The target here is a ComF family protein from Gammaproteobacteria, possibly just one domain of it, and the starting design is a 64-residue minibinder with two helices. Every structure and outcome below is computed, and none has been measured in the lab.

Target sequence: MSCVAAVEYEYPVDAAIRALKFHGRLSCIPAFAGILLTVAPALPGDIDALLPVPLHRWRYAKRGFNQADELARSVARQLHLPVINNARRIIATPYQSGLDAHERRENLSSAFDVRGVINAKHVVIVDDVVTTGETCRQLANTVLASGVEKVSVLALARA

Starting binder sequence: QEREAAKLLYQAFQKFLKDFIKENDDKDDDDDDDDDDDDEEELKTLEEYFKAFKKYLEHYEKKQ

Folding the sequences together gives this model.
């Protein structure tokens, strides 16, 4: 699974990204999309569709930023690609203080499903910040299980 | 590509900071609540991020 990120998520870049997301609401999306477009050519060819990470949980995005969906839509418009919304986050709680990291990862791994048919061979997951890659890996596995042949990741930043 | 991406992000942050400063200047006549103190500290913090980001880009240029 190929992952292309535009910048490293480290100080002071991480602080700048957080400030732009917090203060900019949707106005930061064109700038972020432009940045993604500069690195998109590093992705494997034959991209059929973009898939934003559903129901993202950056709890600290104060202004109700959406989020990978708006970013993916802006990039998709420039690349003339469709945006897939067949994936969704379905996991329910509980999260409890007693759960260890292993149990939390297993709960997260059951967090996605795909509704209907994804008519695409190569799907690119879009996210703004990828840390461990666990969310993207779990989403990618669900998308591959639905019959997609190849999944790649396009992100603004990676830790 | 990564250097161009970091430069574009810096430019976006620079534009944001200019707009943030202008917004604070427009407030000084008609706003007398405690938000002014928070805005000044936030501006100082954002200016520190901006200076650090400029040095970060110089590090990228050194790698080139």
């Amino acid at each position: 699974m190929s992952c292309v990120a535009a910048v490293e998520y480290e100080y002071p870049v991480d602080a700048a990204i957080r400030a732009l997301k917090f203060h900019g609401r949707l106005s930061c999306i064109p700038a972020f999309a432009g940045i993604l477009l500069t690195v998109a050519p590093a992705l494997p060819g034959d991209i059929d569709a973009l898939l934003p990470v559903p129901l993202h949980r950056w709890r600290y995005a104060k202004r109700g930023f959406n989020q990978a969906d708006e970013l993916a839509r802006s990039v998709a418009r420039q690349l003339h690609l469709p945006v897939i919304n067949n994936a969704r986050r379905i996991i329910a709680t509980p999260y409890q203080s007693g759960l260890d990291a292993h149990e939390r990862r297993e709960n997260l791994s059951s967090a996605f499903d795909v509704r209907g048919v994804i008519n695409a061979k190569h799907v690119v997951i879009v996210d703004d910040v990828v840390t461990t890659g666990e969310t993207c890996r779990q989403l990618a596995n669900t998308v591959l299980a639905s019959g997609v042949e190849k999944v790649s990741v396009l992100a603004l930043a990676r830790a | 590509q990564e250097r161009e991406a970091a430069k574009l992000l810096y430019q976006a942050f620079q534009k944001f900071l200019k707009d943030f400063i202008k917004e604070n200047d427009d407030k000084d006549d008609d706003d007398d609540d405690d938000d002014d103190d928070d805005d000044e500290e936030e501006l100082k913090t954002l200016e520190e991020y901006f200076k650090a980001f400029k040095k970060y880009l110089e590090h990228y240029e050194k790698k080139q």

The binder's first helix lays Ala5, Leu8, Leu9, Phe13 and Phe16 along a largely hydrophobic surface that includes the target's Ala6, Ile17, Leu20, Phe32 and Ile35. Its second helix sets Tyr49, Ala52, Phe53 and Tyr56 against the target's stretch from Glu10 to Ala16. Two hydrogen bonds flank this packing, from binder Glu42 to target His23 and from binder Tyr56 to target Glu10. Each candidate is built on the best design so far, the current lead, and compared with it.

The first candidate combines E4P and L8F, and predicted recognition of the target is far poorer. In the starting design, binder Glu4 grazes target Thr38 and binder Leu8 rests on target Ile35. The variant has no reliable pose, so its contacts are unknown. Proline may disrupt the first helix, or phenylalanine may be too bulky beside Ile35. The starting design stays.

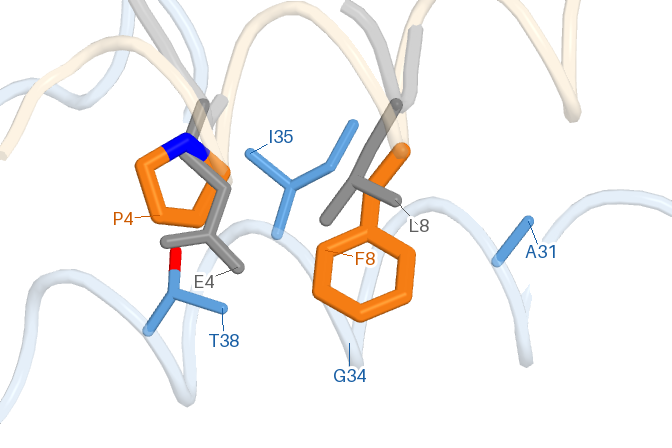
L8F and E4P near target Ala31, Gly34, Ile35 and Thr38, with old side chains in gray, new ones in orange and target residues in blue. The close-ups each come from a single predicted structure, whose polar contacts are dashed; only those that persist from model to model count as bonds in the text.

After Q1M and E2R, the binder is predicted to bind tighter. Its Gln1 only brushes target Thr38 and Val39, and Met1 is just as lightly attached, now near Ala5, Ala6 and Glu8. Position 2 changes more: glutamate skims target Ala5 and Ala6, whereas arginine packs against Val39. Replacing a negative charge with a positive one may also suit the neighborhood of target Glu8, though the two mutations share the credit. Both go into the lead.

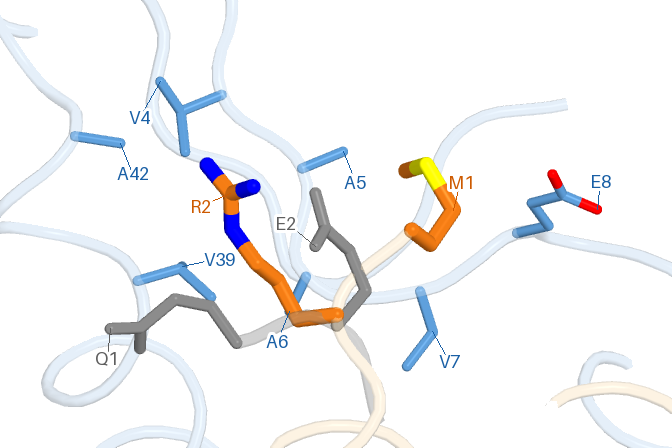
E2R and Q1M beside target residues Val4 through Glu8, Val39 and Ala42.

The pair A6L and A12L appears beneficial to predicted binding. Both alanines sit on the binder's first helix and hardly reach the target. Leu6 now presses on target Val7, and Leu12 on Leu20, Ala31 and Phe32, while binder Leu9 trades its contact with Phe32 for one with Val7. The larger side chains plausibly fill hydrophobic space that alanine leaves empty. Both are kept.

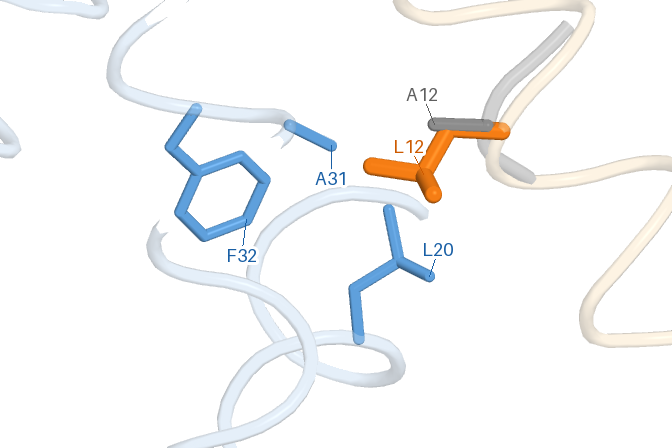
A12L with target Leu20, Ala31 and Phe32.

Next come M1S and L8Q, and honestly, the modelled mutant looks like an improvement. Binder Met1, which in the current lead lies on target Val7 and Glu8, gives way to a serine whose backbone hydrogen-bonds to the backbone of Thr38. Since that bond needs no side chain, a small residue may simply let the chain end settle there. Binder Gln8 touches target Ile35 as leucine does, and binder Phe20 picks up a contact with target His23. This candidate becomes the lead.

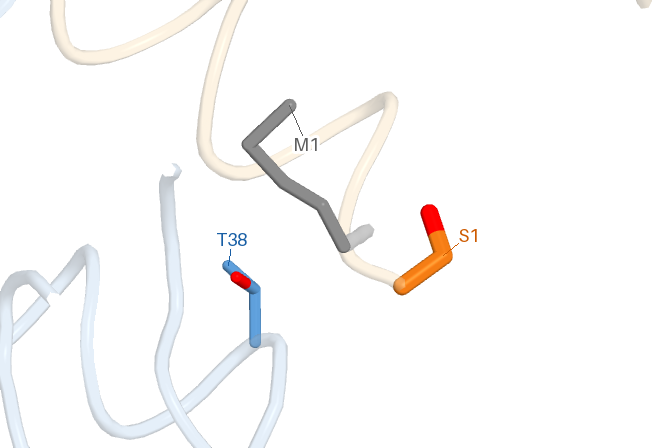
M1S beside target Thr38, with the old binder laid onto the new pose.

Here is the call for F13Y with Y49W: predicted binding is flat. Binder Tyr13 covers target Ala16 and Leu20 just as phenylalanine does. On the second helix, Trp49 keeps tyrosine's contacts with target Tyr11 and Ala15 and extends to Ala19. The extra reach brings no evident gain, and neither mutation is adopted.

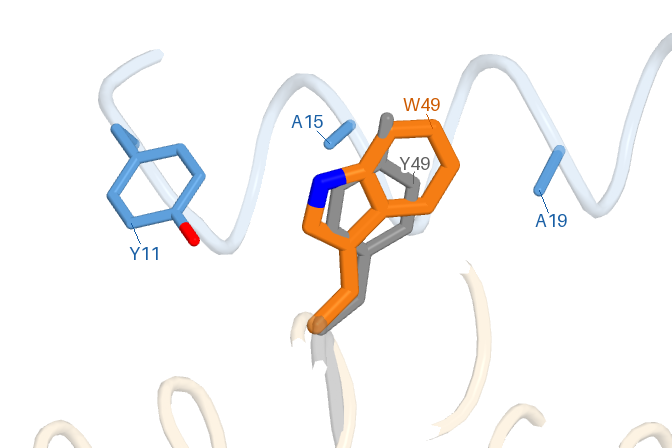
Y49W with target Tyr11, Ala15 and Ala19.

Benchmarked against the current lead, the variant with A5Q and L9F ranks far lower for predicted binding. In the lead, binder Ala5 sits against target Ala6, and binder Leu9 fits among target Val7, Ile17 and Ile35. The variant yields no trustworthy pose. Both mutations add bulk where the helix already meets the target, so crowding is a reasonable guess, though either could be responsible.

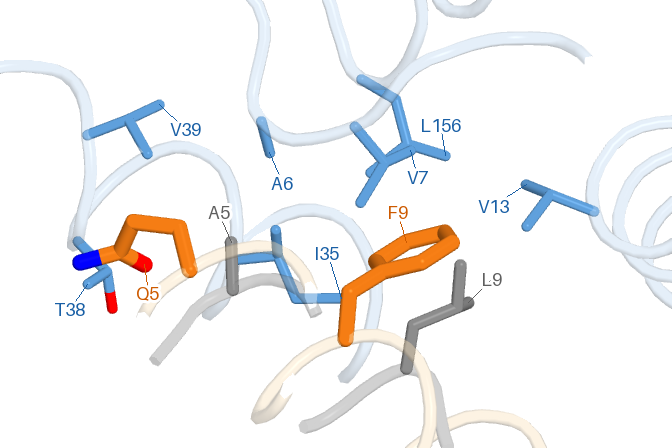
L9F and A5Q among target residues including Ala6, Val7, Val13, Ile35, Thr38 and Val39.

In the variant carrying F13Y and K62A, predicted recognition of the target is intact. Binder Tyr13 again lies on target Ala16 and Leu20, so its added hydroxyl seems tolerated. Position 62, near the end of the second helix, has no lasting target contact as lysine or alanine. The lead is unchanged.

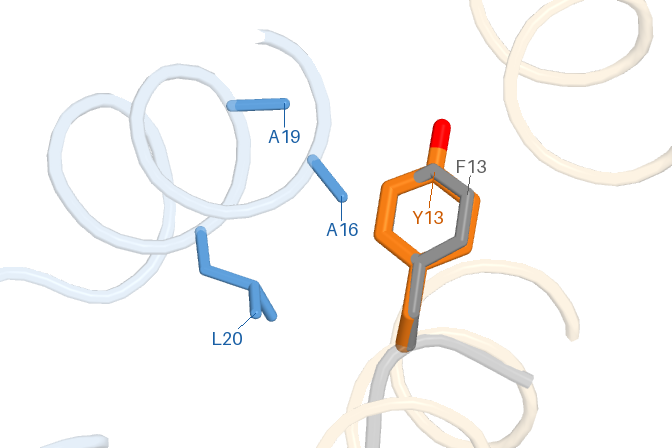
F13Y with target Ala16, Ala19 and Leu20.

After Y49W and F50Y, the binder is expected to bind about as before. Its Trp49 once more adds target Ala19 to Tyr11 and Ala15, while neither ring at position 50 engages the target consistently. With a partner mutation that stays off the interface, this is better evidence that tryptophan merely matches tyrosine. Neither is kept.

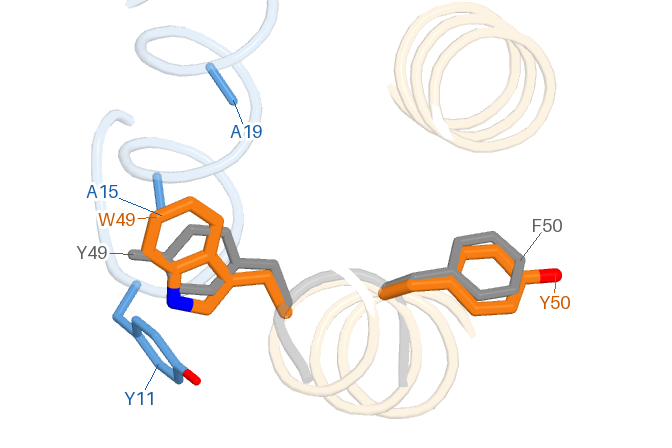
Y49W and F50Y near target Tyr11, Ala15 and Ala19.

Together, R2I and Y56R appear severely detrimental to predicted binding. In the current lead, binder Arg2 hydrogen-bonds to the backbone of target Ala5 and forms a salt bridge with Glu8. Binder Tyr56 hydrogen-bonds to target Glu10 and packs against it, Pro12 and Val13. No dependable pose emerges for the variant. Isoleucine cannot make arginine's polar bonds, and arginine is a poor substitute for a flat ring, so two anchors may be lost at once.

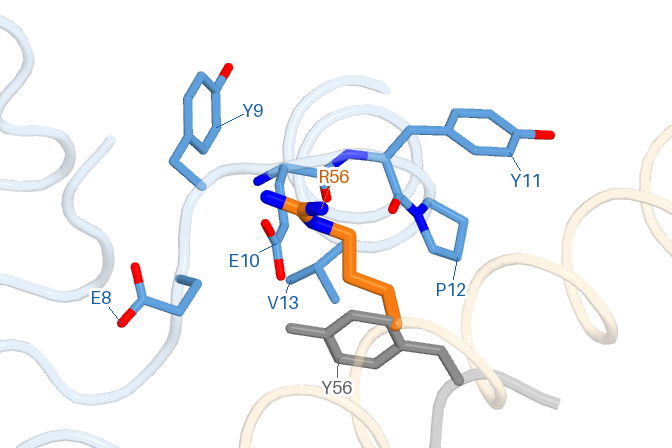
Y56R beside target Glu8 through Val13, with the variant laid onto the earlier design's pose.

With E48K and Y49W, the mutant honestly looks like a wash in the prediction. Binder position 48 only grazes target Tyr11 with either charge, which may be why the reversal goes unnoticed. Trp49 makes its familiar contacts with target Tyr11, Ala15 and Ala19, and the lead stands.

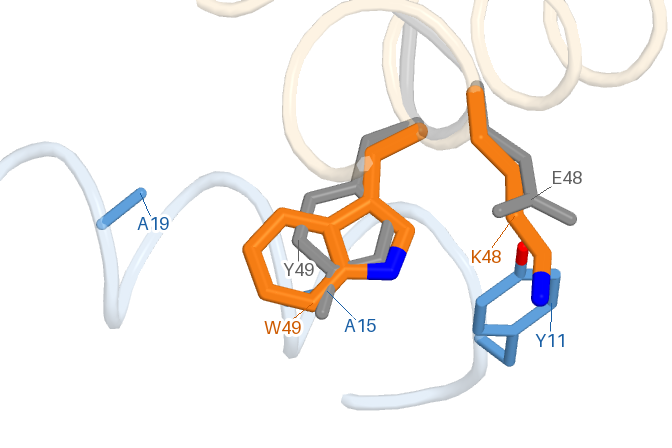
Y49W and E48K near target Tyr11, Ala15 and Ala19.

The call for Y10F with F20Y is that computed binding is level. Binder position 10 has no persistent target contact with or without its hydroxyl. At binder position 20, tyrosine leans on target His23 as phenylalanine does, suggesting that either ring will serve. Neither mutation is carried forward.

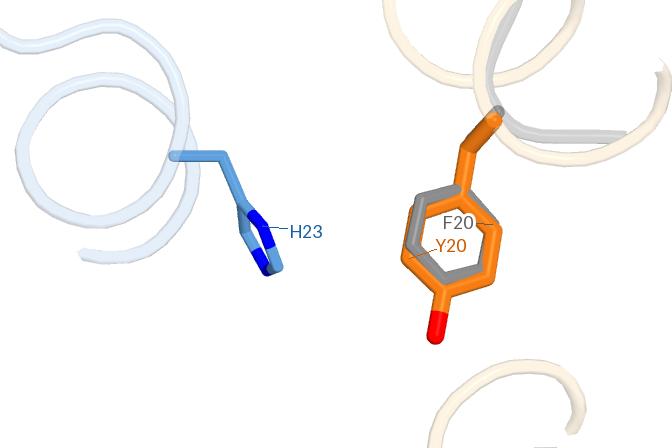
F20Y beside target His23.

Set against the current lead, the variant with F16W and F20I ranks much lower for predicted binding. Binder Trp16 retains phenylalanine's contacts with target Leu20 and His23 and adds Ala19, but binder Ile20 no longer holds His23. Losing that ring contact may be the cost, or tryptophan may fit awkwardly despite touching more. Both phenylalanines stay.

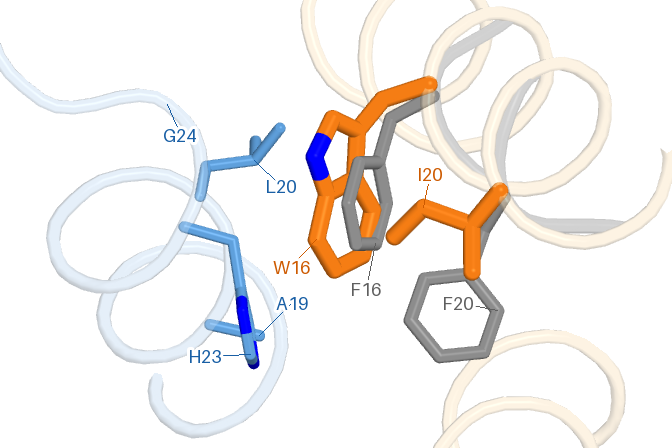
F16W and F20I with target Ala19, Leu20, His23 and Gly24.

In the T45D and E47K variant, modelled recognition of the target is essentially unchanged. Both positions lie on the binder's second helix, and neither has a stable target contact before or after. Their charges seem to matter little here, and the lead remains.

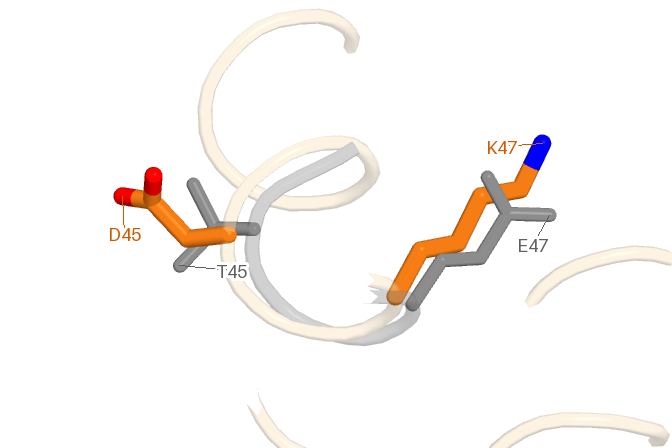
T45D and E47K, with no target residue close enough to be drawn.

After Q8M and Y49W, the binder likely binds as before, according to the prediction. Its Met8 spreads over target Gly34, Ile35 and Thr38, where glutamine meets only Ile35, and Trp49 again reaches target Ala19. Touching more of the target does not automatically make a better design, and both mutations are left behind.

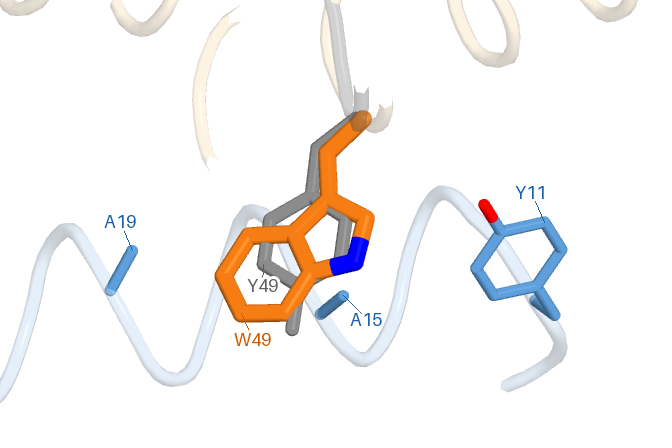
Y49W against target Tyr11, Ala15 and Ala19.

R2H with E4A appears inconsequential for predicted binding. Binder His2 preserves the hydrogen bond to the backbone of target Ala5 but gives up the salt bridge with Glu8. Binder Ala4 only skims target Thr38, which Glu4 packs against in the lead, and binder Gln8 gains a hydrogen bond to that threonine. The salt bridge therefore seems dispensable, although the new bond may be compensating. The lead holds.

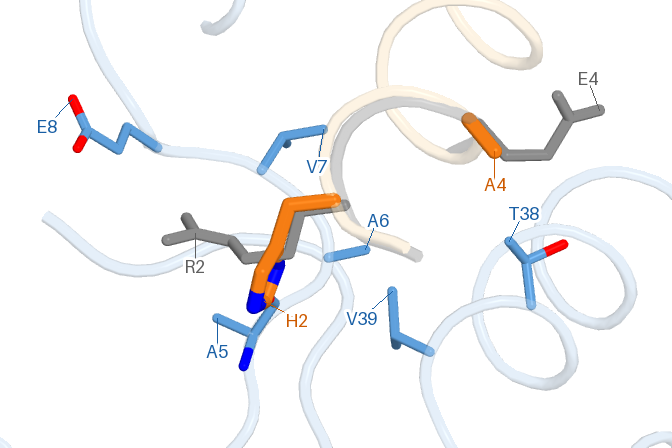
R2H and E4A near target Ala5 through Glu8, Thr38 and Val39.

Q8T and F20H come next, and frankly, the modelled mutant looks like a big step backward. Binder Thr8 still touches target Ile35, but binder His20 loses phenylalanine's contact with target His23, and binder Phe53 comes off target Pro12. As with isoleucine, a substitution at position 20 that drops the His23 contact accompanies a large decline. Threonine is also a weaker helix former than glutamine and could contribute. Both are discarded.

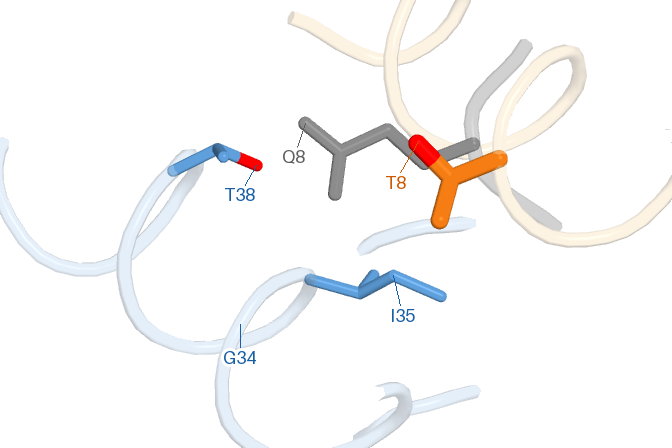
Q8T with target Gly34, Ile35 and Thr38.

Here is the call for R2L with A52T: predicted binding is sharply down. Binder Leu2 rests on target Ala6, without arginine's bonds to Ala5 and Glu8. Binder Ser1 also loses its backbone bond to target Thr38, though Gln8 gains a hydrogen bond there. Binder Thr52 contacts target Tyr11 and Pro12 as alanine does. The lost bonds at the start of the chain are a plausible cause, but strain from the branched threonine cannot be excluded. The lead is retained.

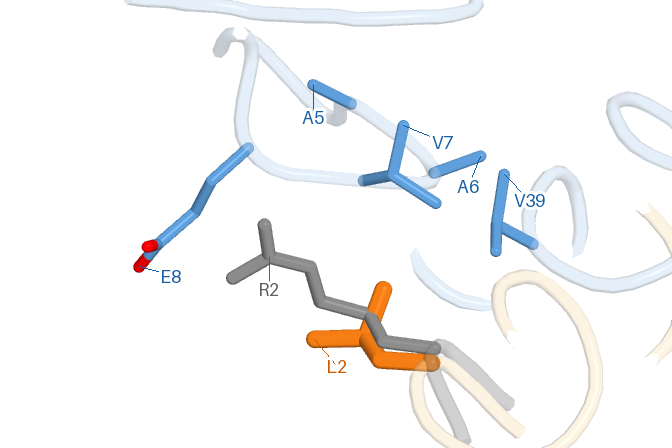
R2L beside target Ala5 through Glu8 and Val39.

The best design overall is the lead established by the fourth candidate. It differs from the start by Q1S, E2R, A6L, L8Q and A12L, has a confidently modelled interface, and ranks far higher for predicted binding.

Final binder sequence: SRREALKQLYQLFQKFLKDFIKENDDKDDDDDDDDDDDDEEELKTLEEYFKAFKKYLEHYEKKQ

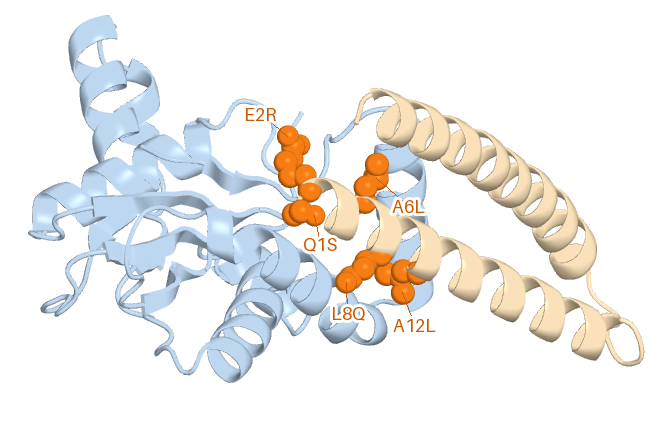
The whole final complex, with the target in pale blue, the binder in pale orange and side chains that differ from the start as orange spheres.

For this target, the predictions favor a closely fitted hydrophobic face on the binder's first helix: alanine at 5, leucines at 6, 9 and 12, and aromatic rings at 13, 16 and 20. These run from the target's Ala6 and Val7 across Ile17, Phe32 and Ile35 to Leu20 and His23. Phenylalanine or tyrosine serves at 13 and 20, and an unbranched glutamine or methionine at 8. On the second helix, they favor tyrosine or tryptophan at 49 and keeping Ala52, Phe53 and Tyr56 over the target's Glu10 to Ala16.

At the edges, the preferred design has polar anchors: the backbone of a small residue at 1 bonded to target Thr38, arginine or histidine at 2 bonded to the backbone of target Ala5, and Glu42 and Tyr56 bonded to target His23 and Glu10. Changes at binder positions 10, 45, 47, 48, 50 and 62 make little predicted difference.

The predictions argue against aliphatic residues at 2, proline at 4, extra bulk at 5 and 9, phenylalanine or threonine at 8, tryptophan at 16, isoleucine or histidine at 20, threonine at 52 and arginine at 56. Each of these comes paired with another mutation, so they are suspects rather than proven causes, with the most consistent warnings at positions 2 and 20.